Engineer: The target is the bacterial 2-oxoglutarate ferredoxin oxidoreductase subunit delta: MAKARGRIEVDIDRCKGCGICLNACPLDLLEMDPDTINVKGYQPMRIHSPEKCIGCTNCALMCPDVVITVERL

The starting nanobody, numbered sequentially: DVQLVESGGGLVQAGGSLRLSCAASGFTSSRANMYWGRQAPGKGREWVSGILWDGSYTAYASSVKGRFTISRDNAKNTLYLQMNNLKPEDTALYYCARIDFYDDNSYYDVEEHWGQGTQVTVSS

In silico complex, binder last:
């Protein structure tokens, strides 16, 4: 039985690290990237368990900088 | 069965205000972000506003920011949209939306739920 699956892409250089998407994700799959500072000096978001993404679009819908693209697989 | 029922629409003169309500029922999860959208005649759907499940953050389309306020009352399972300084361009069918997911032992299922909408007509 196939699970609902999705994939996100983040425009790292436009992400300002506000953290809103972390709370928007119902499966808590997002984190502030502890290893990266982008070219504008912000700590961007990343997905720590991409295999668990279900493609619900909540993160993209709440992002104030519109940097998240969601694909349903 | 999840149901979303909008109310509070109507005919209003430009510059006026309306408050929309969306009563949500039939769901088993309290952790769902909620959204308002609208559709003007002959146009596609437009995202208007969103609010996190706990109410801690709100987001707005640029065309309504500063004029519209989204809020929710989780004890009543009700979503609100306060619309001030209305313009003829705000004329549309307004609908609320909720994105639910269901977890069982075998799979997740993602369900987008939309209300039927409430008409807002702004006359000049």
């Amino acid at each position: 039985m196939a699970k609902a699956r999705g994939r996100i892409e983040v425009d790292i250089d436009r992400c300002k690290g506000c953290g809103i998407c972390l709370n928007a994700c119902p499966l808590d799959l997002l984190e502030m990237d502890p290893d990266t500072i982008n070219v504008k000096g912000y700590q961007p978001m990343r997905i720590h368990s991409p295999e668990k993404c279900i493609g619900c679009t909540n993160c993209a819908l709440m992002c104030p900088d519109v940097v998240i693209t969601v694909e349903r697989l | 069965d999840v149901q979303l029922v909008e109310s509070g629409g109507g005919l209003v003169q430009a510059g006026g205000s309306l408050r929309l309500s969306c009563a949500a029922s039939g769901f088993t999860s309290s952790r769902a972000n909620m959204y308002w959208g609208r559709q003007a005649p002959g146009k596609g759907r437009e995202w208007v506003s969103g609010i996190l499940w706990d109410g801690s953050y709100t987001a707005y389309a640029s065309s309504v920011k500063g004029r519209f306020t989204i809020s929710r009352d989780n004890a009543k399972n009700t979503l609100y949209l306060q619309m001030n300084n209305l313009k003829p361009e705000d004329t549309a069918l307004y609908y609320c939306a909720r994105i639910d997911f269901y977890d069982d032992n075998s799979y997740y299922d993602v369900e987008e739920h939309w209300g039927q909408g409430t008409q807002v007509t702004v006359s000049s």

Analyst: All structures and outcomes here are computed predictions, untested by experiment.

Engineer: What does Arg31→Tyr/Tyr57→Thr do to the binder?

Analyst: In CDR1, Arg31 hydrogen-bonds to the target's Cys25 backbone and forms a salt bridge with its Asp28. In CDR2, Tyr57 rests against target Ile20 and Met62. The variant ranks worse. It has no reliable pose, so neither swap can be singled out.

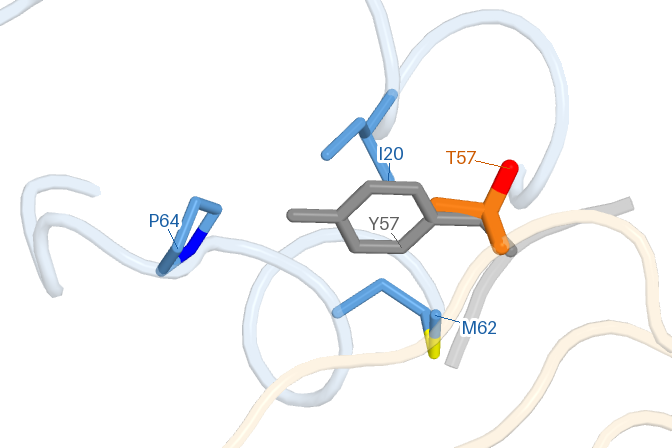
Binder Tyr57→Thr beside target Ile20, Met62 and Pro64, with the old side chain gray, the new one orange and target residues blue. Only one of the repeated predictions is pictured each time, with dashes for its possible hydrogen bonds; the discussion ignores those that don't recur across predictions.

Engineer: What about Tyr35→Val/Glu112→Trp?

Analyst: CDR1's Tyr35 hydrogen-bonds to target Asn58 and touches Leu61 and Met62, while CDR3's Glu112 has no steady contact. This comes out far behind in the prediction, with no dependable pose. Valine may be too short for that helix, though the tryptophan could also matter.

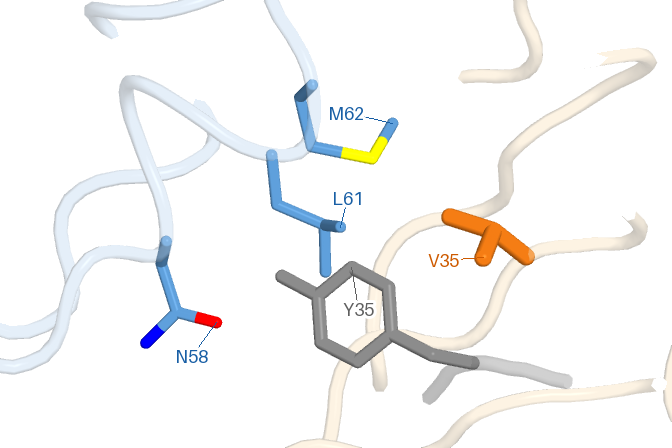
Tyr35→Val near target Asn58, Leu61 and Met62.

Engineer: And Leu52→His, in CDR2?

Analyst: Leu52 sits against target Asn23, Ala24 and Met62. Histidine is predicted to be very harmful. The pose is uncertain, but a polar ring may fit this spot poorly.

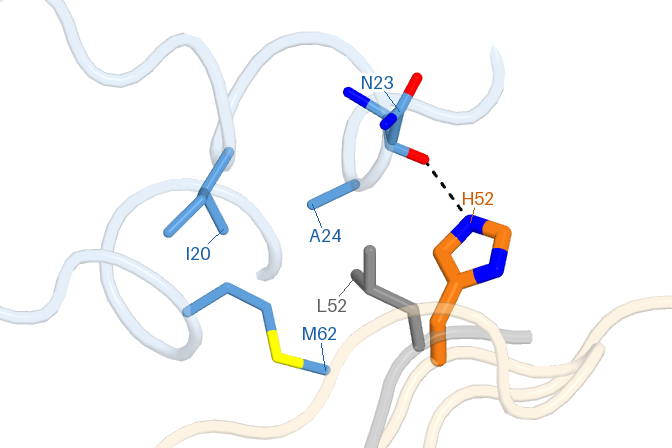
Leu52→His with target Asn23, Ala24 and Met62.

Engineer: How does Tyr108→Phe/Val110→Leu fare in CDR3?

Analyst: Tyr108 touches target Ile54 and pairs backbones with Ala4. Val110 meets target Ile54, Cys56 and Arg72. The variant ranks worse and cannot be placed reliably, so contacts don't explain why these conservative swaps hurt.

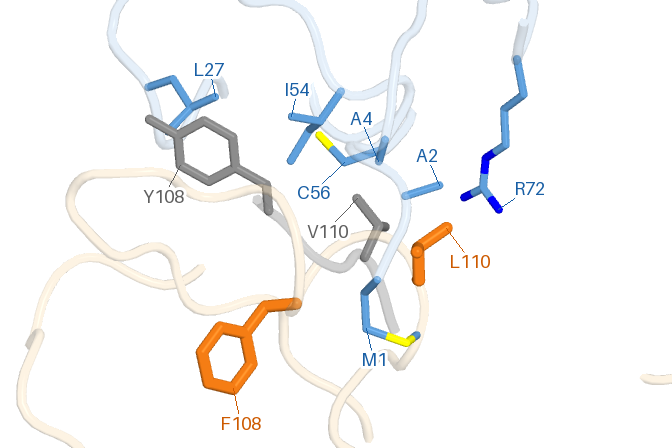
Tyr108→Phe/Val110→Leu near target Ala4, Ile54, Cys56 and Arg72.

Engineer: What about Val110→Pro alone?

Analyst: That replaces the same valine beside target Ile54, Cys56 and Arg72. It comes out behind in the prediction, without a settled pose. Proline may constrain the loop awkwardly.

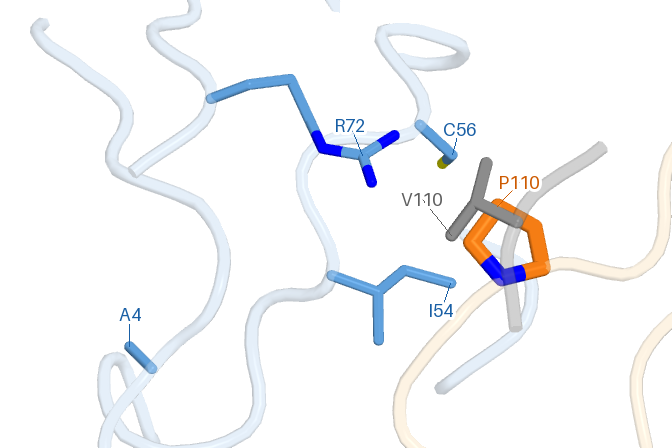
Val110→Pro beside target Ile54, Cys56 and Arg72.

Engineer: And Asp109→Thr/Val110→Tyr?

Analyst: This changes that valine and its neighbor Asp109, which has no steady contact. It ranks better and becomes the working design. Tyr110 lies across target Ile54, Gly55 and Cys56, hydrogen-bonding to Gly55's backbone and to Arg72. Thr109 only grazes the target, so tyrosine is the likelier cause, though it isn't isolated. Elsewhere, framework Trp47 gains a hydrogen bond to target Leu61's backbone, while binder Arg31 and Trp53 lose theirs to target Cys25 and Asn23.

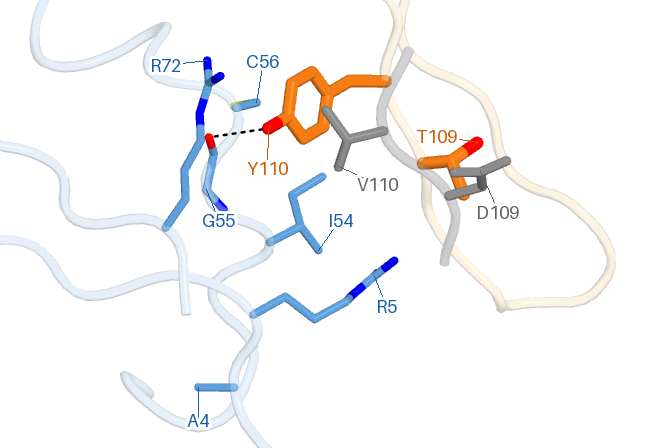
Asp109→Thr/Val110→Tyr with target Arg5, Ile54, Gly55, Cys56 and Arg72.

Engineer: From there, what does Tyr35→Gln/Leu52→Glu do?

Analyst: Tyr35 still meets target Asn58, Leu61 and Met62, and Leu52 meets target Asn23, Ala24 and Met62. The pair is predicted to be very harmful, leaving no trustworthy pose. Polar replacements may suit the greasy surface around target Met62 poorly.

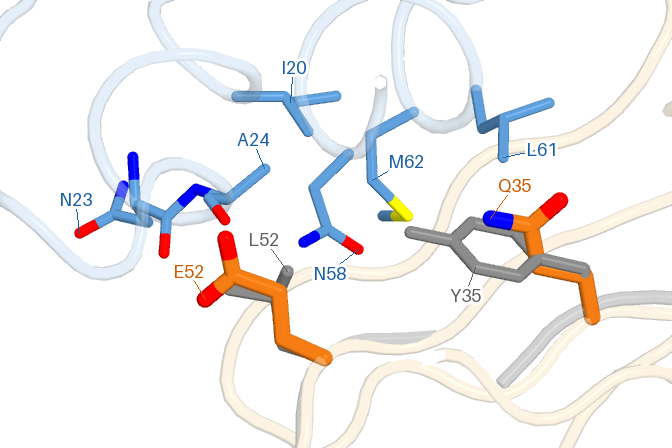
Tyr35→Gln/Leu52→Glu laid onto the earlier design's pose, near target Asn23, Asn58 and Met62.

Engineer: What about Arg31→Tyr/Leu52→Val?

Analyst: Arg31 now touches target Pro26 and hydrogen-bonds to its backbone, while Leu52 has the same partners as before. The variant ranks far worse, and its placement is unclear. Losing either arginine's bond or leucine's fit could be responsible.

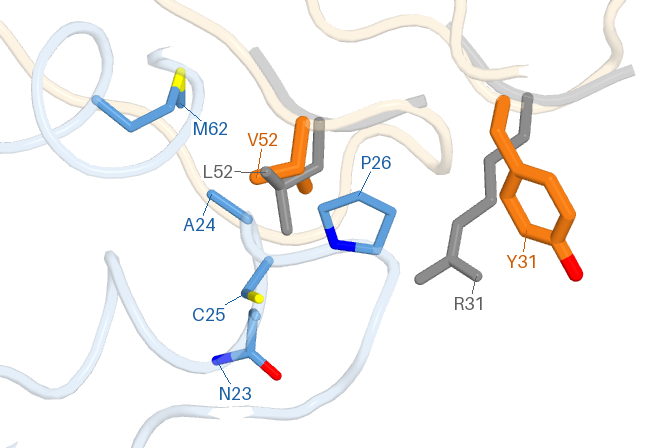
Arg31→Tyr/Leu52→Val beside target Asn23, Ala24, Pro26 and Met62.

Engineer: And Tyr35→Met/Leu52→Lys?

Analyst: Both old residues touch target Met62, and Tyr35 bonds to target Asn58. This comes out behind in the prediction. Met35 keeps only target Leu61, while Lys52 touches target Asn23 and hydrogen-bonds to its backbone. That probably cannot make up for the lost Asn58 bond and Met62 contacts.

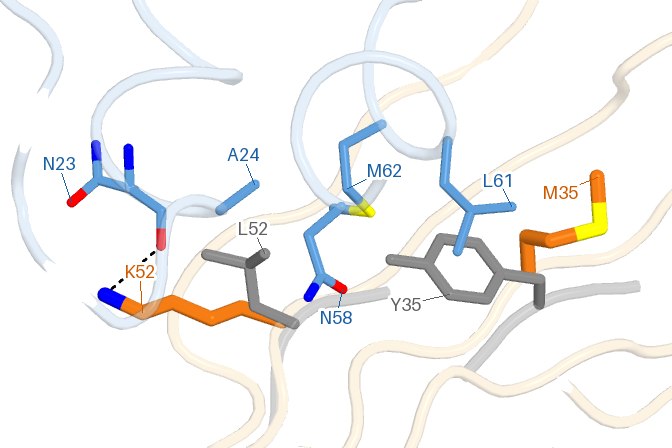
Tyr35→Met/Leu52→Lys with target Asn23, Asn58, Leu61 and Met62.

Engineer: How about Leu52→Thr?

Analyst: Again this replaces the leucine against target Asn23, Ala24 and Met62. It is predicted to be helpful and joins the working design. Thr52 keeps those partners and adds a hydrogen bond to target Asn23, while binder Arg31 regains its bond to target Cys25. Threonine seems to supply a hydrogen bond without sacrificing fit.

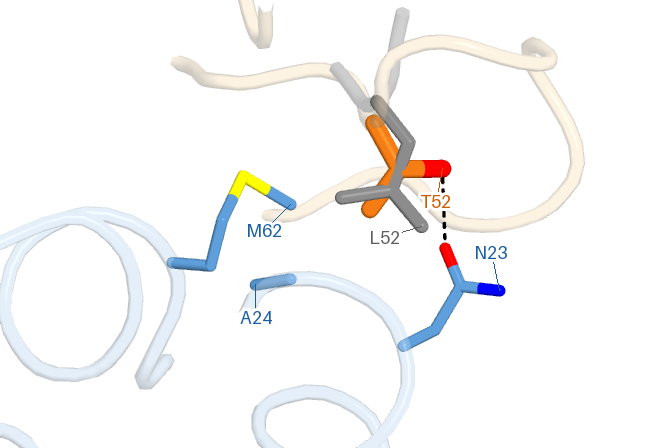
Leu52→Thr beside target Asn23, Ala24 and Met62.

Engineer: What does Asp54→Ser/Tyr110→Lys do?

Analyst: CDR2's Asp54 only brushes target Asn23, whereas Tyr110 covers target Ile54 through Cys56 and bonds to Gly55 and Arg72. The variant ranks far worse, with no reliable pose. Trading the ring for a positive charge near target Arg72 is a plausible cause, but the serine may contribute.

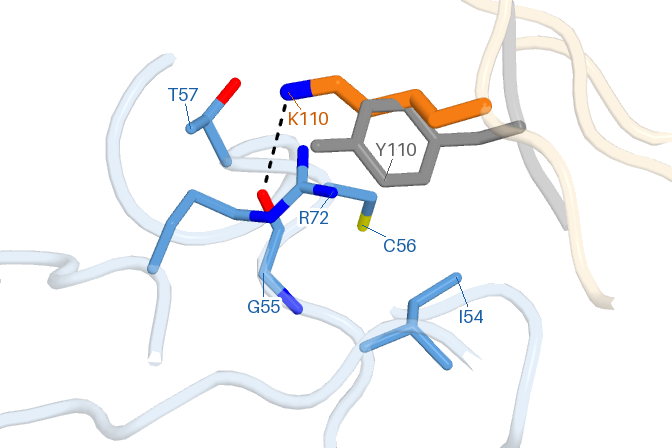
Tyr110→Lys near target Ile54, Gly55, Cys56 and Arg72.

Engineer: And Gly50→Ala, in CDR2?

Analyst: Gly50 makes only glancing contact with target Met62. Alanine comes out far behind in the prediction. The pose is unresolved, but there may be no room for even a methyl group.

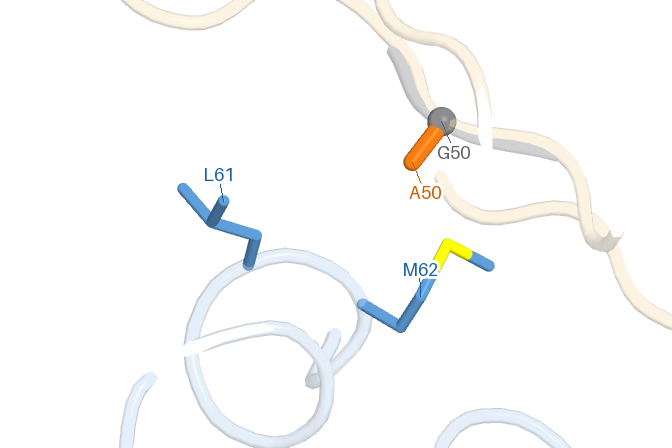
Gly50→Ala laid onto the earlier design's pose, beside target Leu61 and Met62.

Engineer: What about Arg31→Ile/Tyr57→Thr?

Analyst: Arg31 bonds to the target's Cys25 and Pro26 backbones and pairs with its Asp28. Tyr57 touches target Ile20 and Asn23. The variant ranks better and becomes the working design. Ile31 just skims target Pro26, while binder Thr57 keeps both partners and hydrogen-bonds to target Asn23. Thr52 loses that bond and some packing, but binder Trp47, Trp53 and Ile99 gain contacts with target Pro64, Pro26 and Cys56, respectively.

This repacking may outweigh the lost salt bridge. Tyr57→Thr also appears in the first variant, which ranks worse, so the partner swap or the intervening changes seem to matter.

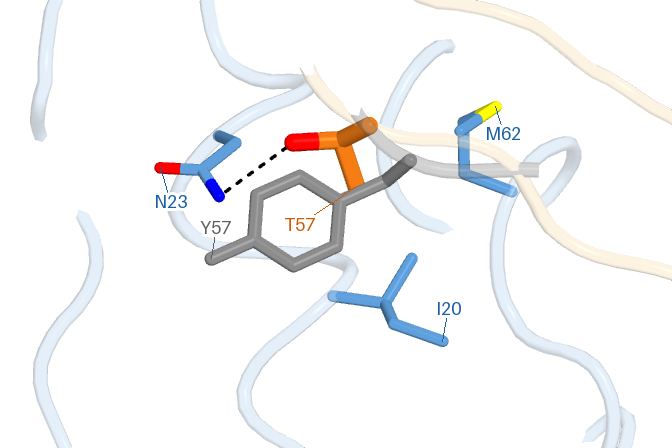
Tyr57→Thr with target Ile20, Asn23 and Met62.

Engineer: How does Trp53→Met/Thr109→Val fare?

Analyst: CDR2's Trp53 lies against target Pro26, and Thr109 grazes target Arg5 and Ile54. The pair is predicted to be very harmful. Neither replacement holds a steady contact, and binder Tyr108 loses its backbone bond to target Arg5. Either swap could be responsible.

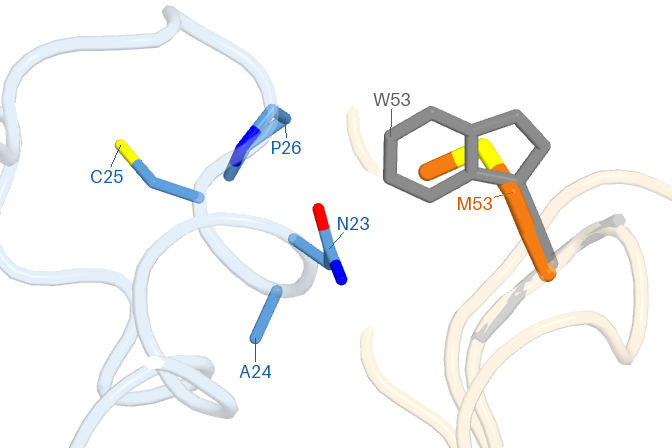
Trp53→Met near target Asn23, Ala24, Cys25 and Pro26.

Engineer: And Trp53→Met by itself?

Analyst: This removes only the ring against target Pro26. It also ranks far worse, and Met53 again finds no steady partner. This swap therefore suffices, probably because a flexible chain cannot replace an aromatic face against proline.

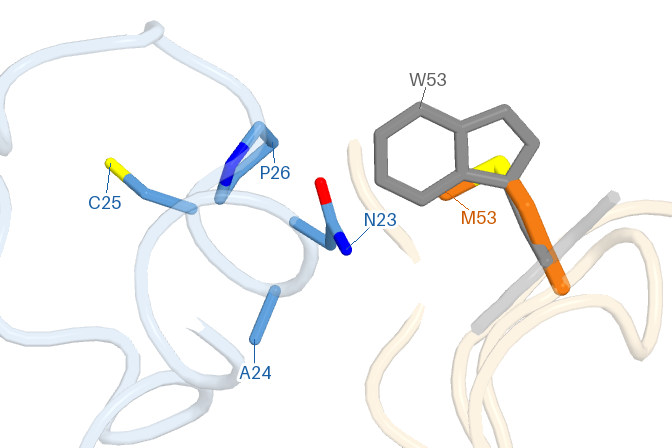
Trp53→Met alone, beside target Asn23 through Pro26.

Engineer: What about Tyr108→Ile/Tyr110→Leu?

Analyst: Tyr108 touches target Leu27 and Ile54, and its backbone bonds to Arg5. Tyr110 bonds to target Gly55 and Arg72. The variant comes out far behind in the prediction. Ile108 meets target Lys3 and Ile54, and Leu110 meets target Ile54, Cys56 and Arg72, but those hydrogen bonds disappear, as do some contacts elsewhere. Nonpolar contact alone seems insufficient here.

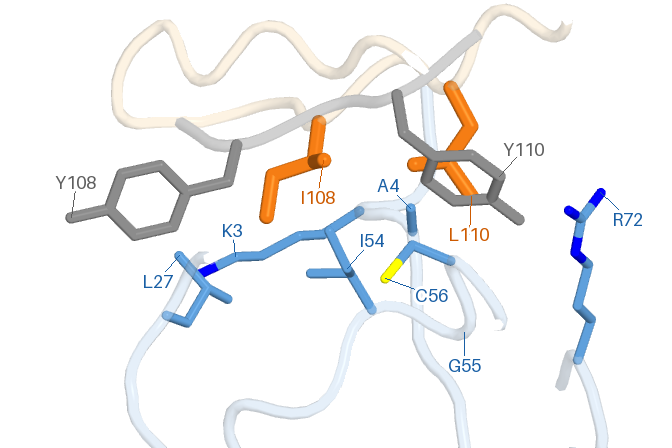
Tyr108→Ile/Tyr110→Leu with target Lys3, Leu27, Ile54, Gly55 and Arg72.

Engineer: Which design is best overall?

Analyst: The one carrying Arg31→Ile/Leu52→Thr/Tyr57→Thr/Asp109→Thr/Val110→Tyr, which ranks far better than the start and has a confidently predicted interface: DVQLVESGGGLVQAGGSLRLSCAASGFTSSIANMYWGRQAPGKGREWVSGITWDGSTTAYASSVKGRFTISRDNAKNTLYLQMNNLKPEDTALYYCARIDFYDDNSYYTYEEHWGQGTQVTVSS

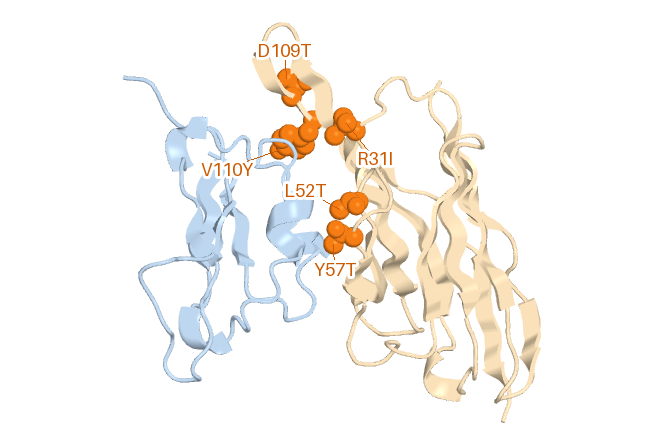
The final complex, with the target pale blue, the binder pale orange and side chains that differ from the start as orange spheres.

Engineer: What does this target want from a binder?

Analyst: The predictions favor aromatic packing backed by hydrogen bonds. Binder Tyr110 covers target Ile54 through Cys56 and bonds to Arg72, which also forms a salt bridge with binder Glu112. Binder Trp53, Phe101 and Tyr108 cover the target's Pro26, Leu27 and Ile54, while binder Asn33, Tyr35, Trp47 and Ile99 engage the helix around target Asn58 and Leu61.

Near target Asn23, they favor small, polar threonine at binder position 52 and, less certainly, 57. The salt bridge from binder position 31 is dispensable. They disfavor alanine at binder position 50, histidine at 52, methionine at 53 and proline at 110. On the evidence of paired swaps only, they also disfavor a charge at 52 and replacing the tyrosines at 35, 108 and 110.